# Substitutions in a minibinder against a DUF7344 protein

The target is a DUF7344 domain-containing protein from Haladaptatus.

Target sequence: MSTKEGEETNSIDADNVPAGNAPTPTRTVSLSVSATLELLASRKRRMVLEFLREMPDDTATVAELAEHLRQSGDESTDGTCQNISMMLTHAHLPKLEDASVIEREGRTVQYRRSDRLDDWLLRVRAEETN

Starting binder sequence: QDEFDKLYEEYQKYFRREFREAIEAFERLLDPSDPSPSEEEKRLFKQFVQLFRAIDRFEDLLEKLEEER

Co-folded model of the target and the binder:
Amino acid sequence: MSTKEGEETNSIDADNVPAGNAPTPTRTVSLSVSATLELLASRKRRMVLEFLREMPDDTATVAELAEHLRQSGDESTDGTCQNISMMLTHAHLPKLEDASVIEREGRTVQYRRSDRLDDWLLRVRAEETN
Amino acid sequence: QDEFDKLYEEYQKYFRREFREAIEAFERLLDPSDPSPSEEEKRLFKQFVQLFRAIDRFEDLLEKLEEER
Repeated sequence: MSTKEGEETNSIDADNVPAGNAPTPTRTVSLSVSATLELLASRKRRMVLEFLREMPDDTATVAELAEHLRQSGDESTDGTCQNISMMLTHAHLPKLEDASVIEREGRTVQYRRSDRLDDWLLRVRAEETN
Repeated sequence: QDEFDKLYEEYQKYFRREFREAIEAFERLLDPSDPSPSEEEKRLFKQFVQLFRAIDRFEDLLEKLEEER
């Protein structure tokens, strides 16, 4: 009774995803204007994306991301790597993942590039430098 | 605690209204037949960046206050 037949298995077969189609390692992800701006609204998310773009295969671990944010935080972010990892895991990475701009596998995060997001990320950085 | 939650909700309510209006204005400025940004589009984008900075400062403040809870 509490097990739904919809056990959500009728949602998607888990096997489907990787066979998939879905993560067609889509070279570019198409984002709406709203989604793009919402992702860019957080400096921590911008730093994550910028770091991933500098890494081999646009890939890094959560620990590497947290350390990057800690070192580059400009004194305004005094968290430990554990605190930063918690914010990444529970707030920032899920938003990026929901928009399909990253994939997470275990502790590994890979940026699935988006042309609009890449372009506007650079524009935000240019404005901040002024 | 409840004061901080109320302040945060007020902030998010104001941000969502202003942010949504700005998004709508920005979308009207985007011309798919002309990818070059207009001067008005550039100015509005700068306003988004200023808004992002304000959001970041406010969220940093909330994180510090949360440590006191």

All structures and binding outcomes described here are computed predictions, and none comes from an experiment.

## 1. Phe26→Met

Phe26, in the binder's first helix, rests against target Val33 and Trp120. With methionine in its place, the variant scores above the starting design and becomes the parent sequence, the basis for further substitutions.

Met26 keeps the contact with Val33 but not with Trp120. A flexible hydrophobic chain may fit here more easily than a rigid ring, although the contacts alone do not explain the gain.

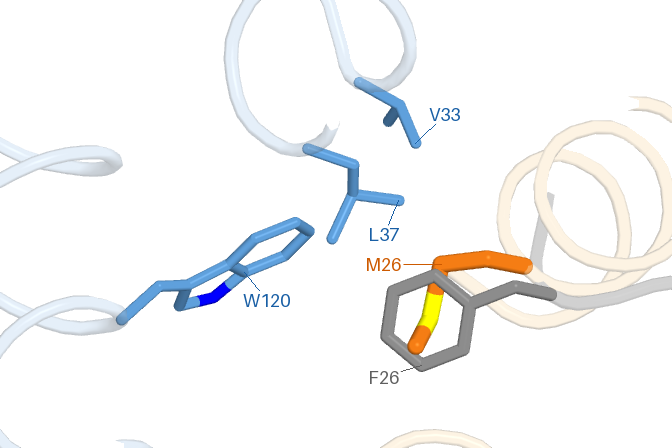
Binder Phe26→Met, with the old side chain in gray, the new one in orange, and target Val33, Leu37 and Trp120 in blue. Throughout, dashed lines are the polar contacts of just the one model drawn; only those that persist from model to model count as bonds in the text.

## 2. Glu59→Phe

Glu59, in the binder's second helix, has no lasting contact with the target. Predicted binding is greatly reduced by phenylalanine, and the parent sequence stays.

The calculation cannot place this variant reliably on the target. Trading a charge for a hydrophobic ring may disturb the binder itself, but no lost contact accounts for the result.

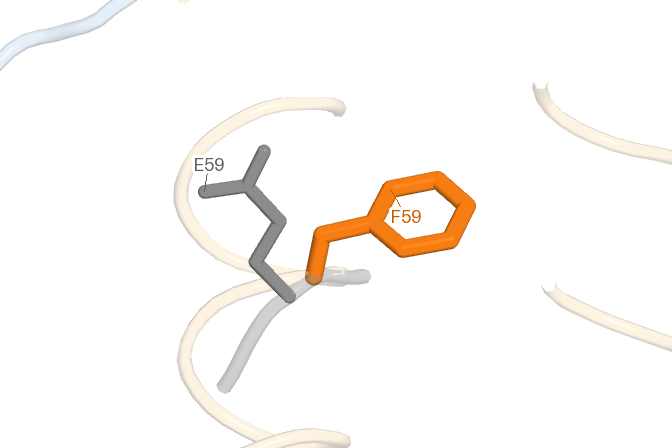
Binder Glu59→Phe, with no target residue near enough to draw.

## 3. Ile23→Phe and Arg69→Leu

Ile23, in the binder's first helix, lies against target Ser34 and Leu37, while the binder's terminal Arg69 has no regular partner. The pair is strongly disfavored by the calculation and is dropped.

No dependable complex emerges. Crowding by the larger ring at position 23 is plausible, though this variant cannot separate the two substitutions.

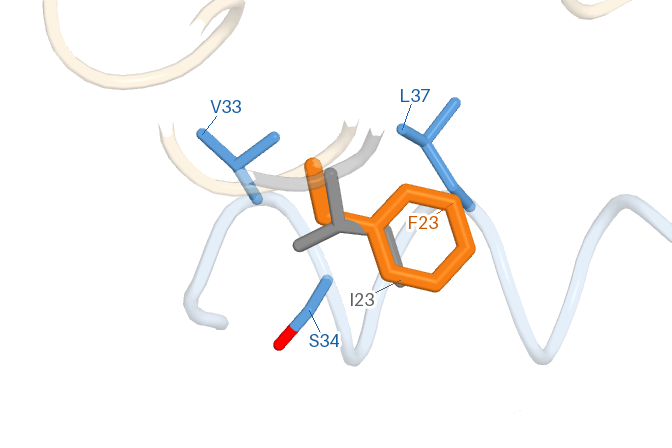
Binder Ile23→Phe beside target Val33, Ser34 and Leu37.

## 4. Pro37→Glu, Glu41→Asn and Ile55→Trp

The binder's loop residue Pro37 grazes target Arg123. In its second helix, Glu41 makes no persistent contact and Ile55 just brushes target Ala41. This variant scores far below the parent sequence and is discarded.

Its position on the target is uncertain. Tryptophan may be too bulky beside Ala41, or losing proline may loosen the loop, but no single substitution can be blamed.

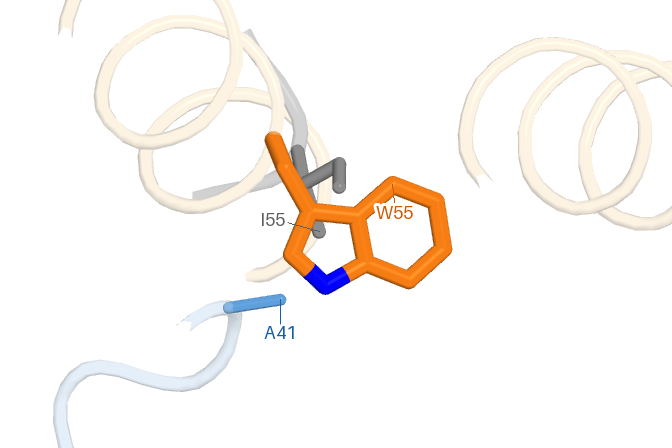
Binder Ile55→Trp beside target Ala41.

## 5. Glu10→Arg, Phe19→Ser and Glu24→Gly

In the binder's first helix, Phe19 covers target Leu37, Glu38 and Ala41, whereas neither Glu10 nor Glu24 engages the target steadily. Predicted binding is sharply reduced, so the parent sequence is retained.

The variant finds no convincing bound arrangement. Small, polar serine probably cannot replace the ring's hydrophobic surface, and glycine may also weaken the helix.

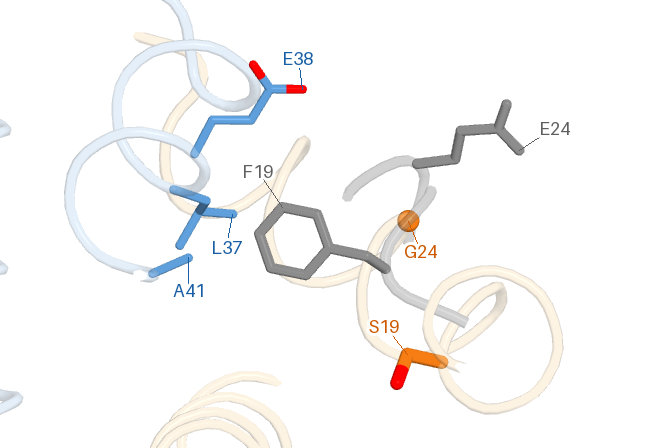
Binder Phe19→Ser and Glu24→Gly, overlaid on the parent's pose, with target Leu37, Glu38 and Ala41.

## 6. Arg43→Glu and Glu67→Arg

Both substitutions reverse charges in the binder's second helix, at positions without stable target contacts. The calculation favors this variant, and both are carried forward.

Binder Arg67 forms a salt bridge with target Asp78, while binder Glu43 remains unengaged. The new charge pair is a reasonable explanation, but neither substitution is tested alone.

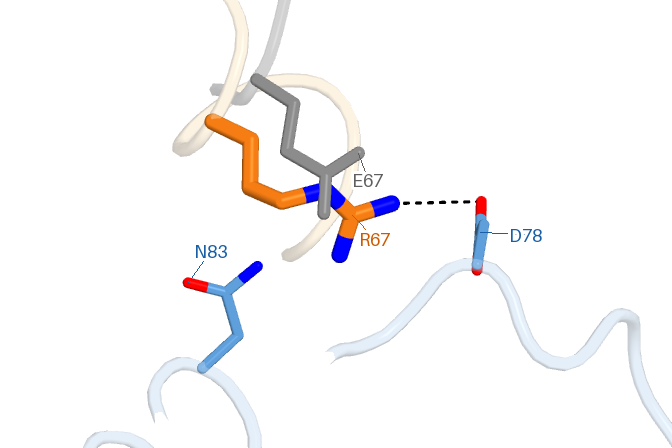
Binder Glu67→Arg with target Asp78 and Asn83, the earlier binder overlaid on the new pose.

## 7. Lys46→Glu

Lys46, in the binder's second helix, leans on target Glu127. With glutamate here, the variant scores far below the parent sequence, and lysine stays.

Binder Glu46 puts a negative charge close to that of Glu127. Repulsion is the likely cause, suggesting that this site suits a positive side chain.

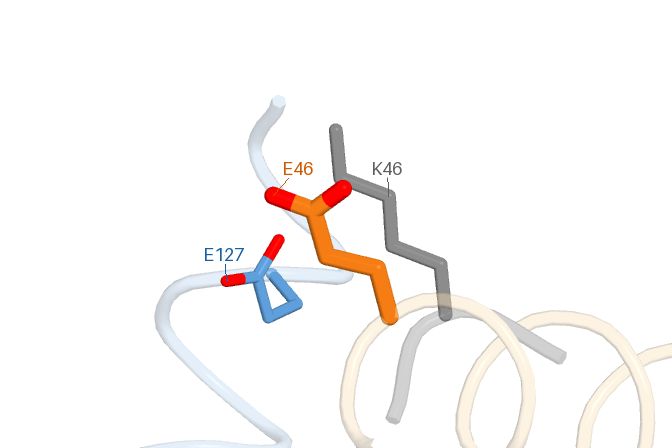
Binder Lys46→Glu beside target Glu127.

## 8. Phe45→His, Asp56→Tyr and Lys64→Leu

In the binder's second helix, Phe45 nestles against target Trp120, Arg123 and Val124. Binder Asp56 touches target Arg43, hydrogen-bonds to its backbone, forms a salt bridge with target Arg46 and sits near the like charge of target Glu128. Binder Lys64 has no consistent partner. The calculation strongly disfavors the combination, and it is set aside.

No trustworthy complex is predicted. Histidine is more polar than phenylalanine and tyrosine lacks aspartate's charge, so either could undermine the interface.

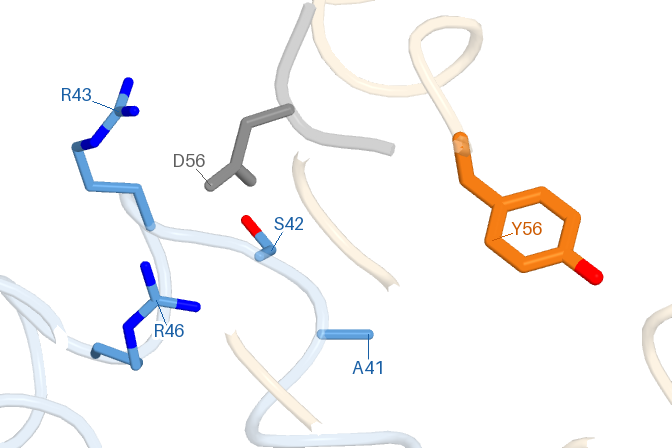
Binder Asp56→Tyr, overlaid on the parent's pose, with target Ala41, Ser42, Arg43 and Arg46.

## 9. Phe58→Arg

Phe58, in the binder's second helix, makes no sustained target contact. Predicted binding is much reduced with arginine, so phenylalanine is kept.

The variant cannot be positioned with confidence. Phe58 may help hold the binder's helices together, a role poorly suited to a charged side chain, but the interface offers no explanation.

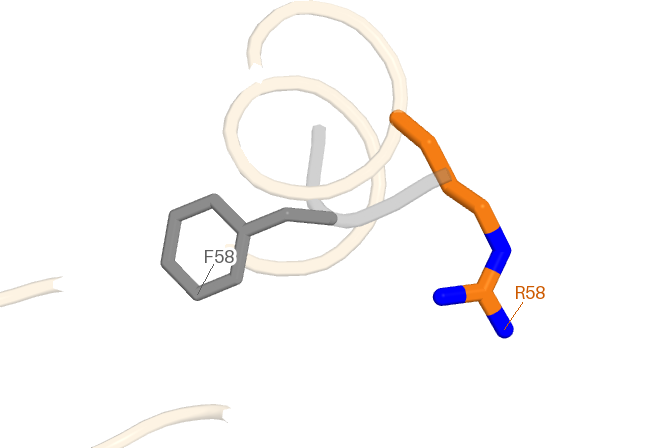
Binder Phe58→Arg, overlaid on the parent's pose, with no target residue close enough to show.

## 10. Ile23→Phe

This time binder Ile23, which meets target Ser34 and Leu37, is replaced on its own. The variant scores far below the parent sequence and is not kept.

Again there is no reliable bound structure. Phenylalanine is therefore harmful in the calculation even without Arg69→Leu, perhaps because its ring needs more room than isoleucine.

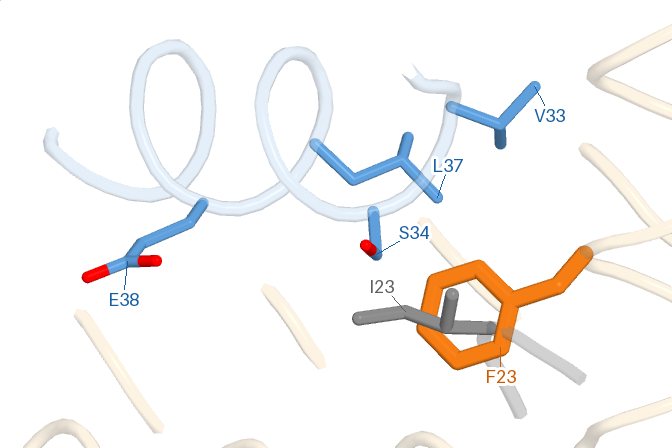
Binder Ile23→Phe with target Val33, Ser34, Leu37 and Glu38.

## 11. Glu24→Gly and Val49→Leu

Binder Glu24 has no firm target contact, while Val49, in the second helix, fits against target Val124 and Glu127. Together the substitutions are heavily disfavored by the calculation, leaving the parent sequence in place.

The binding geometry is unresolved. Leucine could overfill a snug site, or glycine could destabilize the first helix.

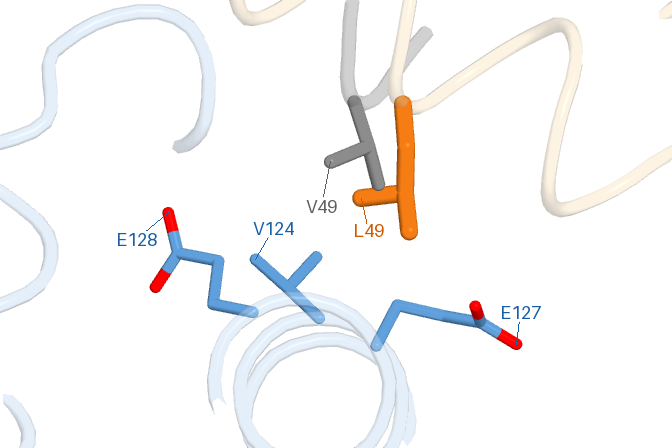
Binder Val49→Leu with target Val124, Glu127 and Glu128.

## 12. Lys46→Ala and Phe52→Val

Binder Lys46 touches target Glu127, and Phe52, further along the same helix, spans target Leu40, Ala41 and Val124. Predicted binding is greatly reduced, and neither substitution is adopted.

The calculation settles on no clear complex. Valine may leave a hydrophobic gap, and alanine removes a positive charge near Glu127; their separate effects are unknown.

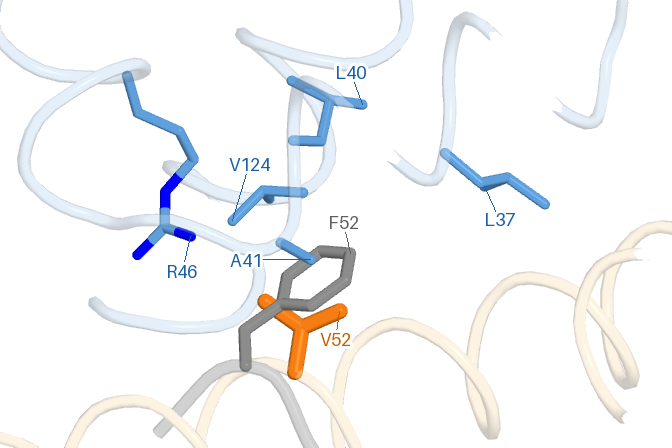
Binder Phe52→Val with target Leu37, Leu40, Ala41, Arg46 and Val124.

## 13. Phe15→Val, Lys46→Arg and Phe48→Ile

Phe15, in the binder's first helix, has no regular target partner. In the second helix, Lys46 meets target Glu127 and Phe48 meets target Leu37. The variant scores far above the parent sequence and replaces it.

Binder Arg46 and Ile48 keep those respective partners, and Val15 stays unengaged. Elsewhere, binder Arg16 gains a salt bridge with target Glu38. Binder Asp56 loses its bridge to target Arg46 but also escapes the like charge of target Glu128, and binder Glu63 loses its bridge to target Lys44. Smaller hydrophobic side chains may let the helices settle differently, though the credit cannot be assigned to any one substitution.

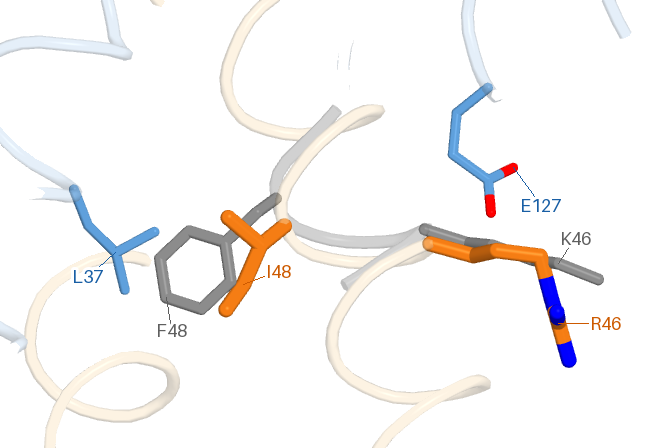
Binder Lys46→Arg and Phe48→Ile with target Leu37 and Glu127.

## 14. Ile23→Phe

In the new parent sequence, Ile23 still rests on target Ser34 and Leu37. The calculation strongly disfavors phenylalanine, and isoleucine remains.

Here the contacts can be read. Phe23 keeps the same partners, but binder Phe19 loses its hold on target Leu37, Glu38 and Ala41. Binder Met26, Phe52 and Glu63 gain contacts with target Trp120, Leu37 and Lys44, respectively, apparently without compensating. The larger ring seems to displace its neighbor one helical turn away.

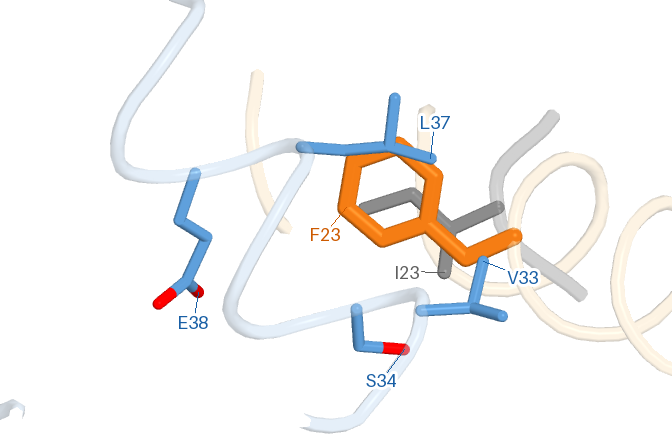
Binder Ile23→Phe among target Val33, Ser34, Leu37 and Glu38.

## 15. Glu59→Phe

Binder Glu59 still lacks a stable target contact when this substitution recurs. Predicted binding is steeply reduced, and the parent sequence stands.

As in variant 2, no credible complex forms and the contacts give no reason. The penalty persists despite the intervening substitutions.

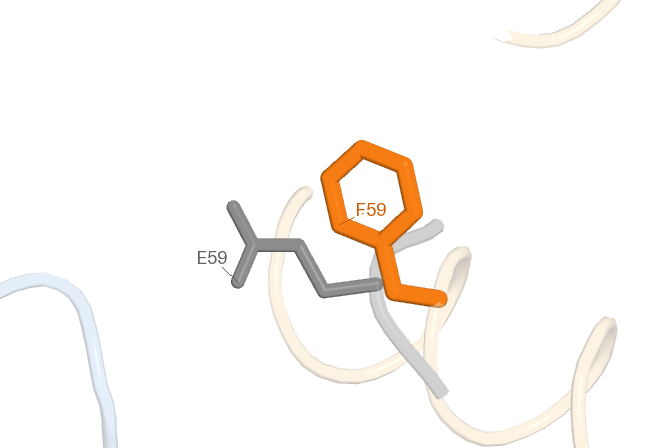
Binder Glu59→Phe, overlaid on the parent's pose, with no target residue near enough to draw.

## 16. Ile23→Phe and Val49→Leu

Binder Ile23 contacts target Ser34 and Leu37, and binder Val49 contacts target Val124 and Glu127. This variant scores far below the parent sequence and is dropped.

Both new residues keep those partners, and Phe23 also reaches target Glu38. Binder Phe19, however, loses target Leu37 and Glu38, and binder Met26 trades target Val33 for Trp120. Binder Phe45 gains target Glu127, and binder Asp56 regains its bridge to target Arg46. Displacement of Phe19 is again a likely cause, leaving the effect of Leu49 uncertain.

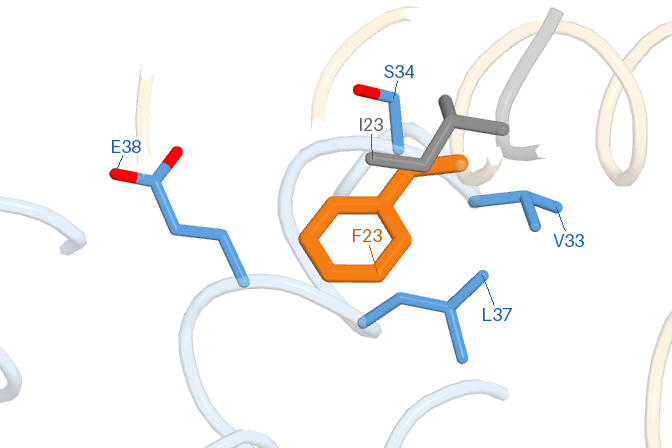
Binder Ile23→Phe next to target Val33, Ser34, Leu37 and Glu38.

## The resulting design and what the target prefers

Variant 13 is the best overall and scores far above the starting design. It carries Phe15→Val, Phe26→Met, Arg43→Glu, Lys46→Arg, Phe48→Ile and Glu67→Arg, and its interface is predicted with confidence.

Final binder sequence: QDEFDKLYEEYQKYVRREFREAIEAMERLLDPSDPSPSEEEKELFRQIVQLFRAIDRFEDLLEKLERER

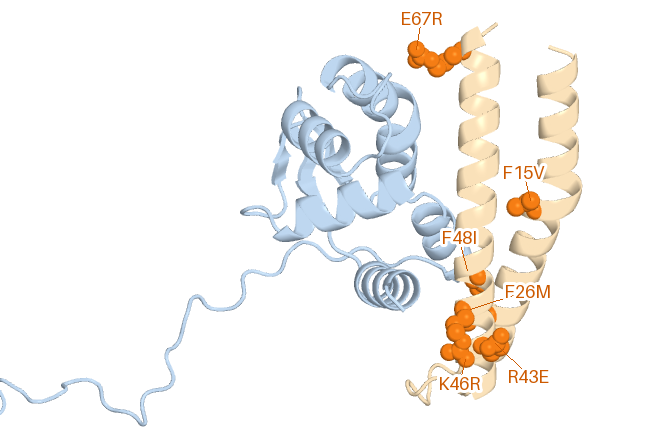
The final complex, with the target in pale blue, the binder in pale orange and side chains that differ from the start as orange spheres.

The predictions favor a hydrophobic face built from both binder helices, with side chains sized to their sites. On the first helix, aromatic Phe19 covers target Leu37, Glu38 and Ala41, compact Ile23 meets target Ser34 and Leu37, and flexible Met26 meets target Val33. On the second, aromatic Phe45 and Phe52 cover the target patch that includes Leu40, Ala41, Trp120 and Val124, alongside the smaller, branched Ile48, Val49 and Ile55.

Around this face, the predictions favor complementary charges, most clearly a positive residue at binder position 46 beside target Glu127. In the final model, binder Arg16, Glu41 and Asp60 pair with target Glu38, Arg123 and Lys44, respectively, and binder Asp56 hydrogen-bonds to the backbone of target Arg43. Individual salt bridges come and go, and the one from binder Arg67 is not among the final contacts.

The calculation disfavors phenylalanine at binder position 23 and glutamate at 46, as well as arginine at 58 and phenylalanine at 59, where the original residues do not steadily touch the target. Shrinking binder Phe19 or Phe52, making Phe45 polar, or enlarging Ile55 or Asp56 also looks risky, although that evidence comes only from combined substitutions.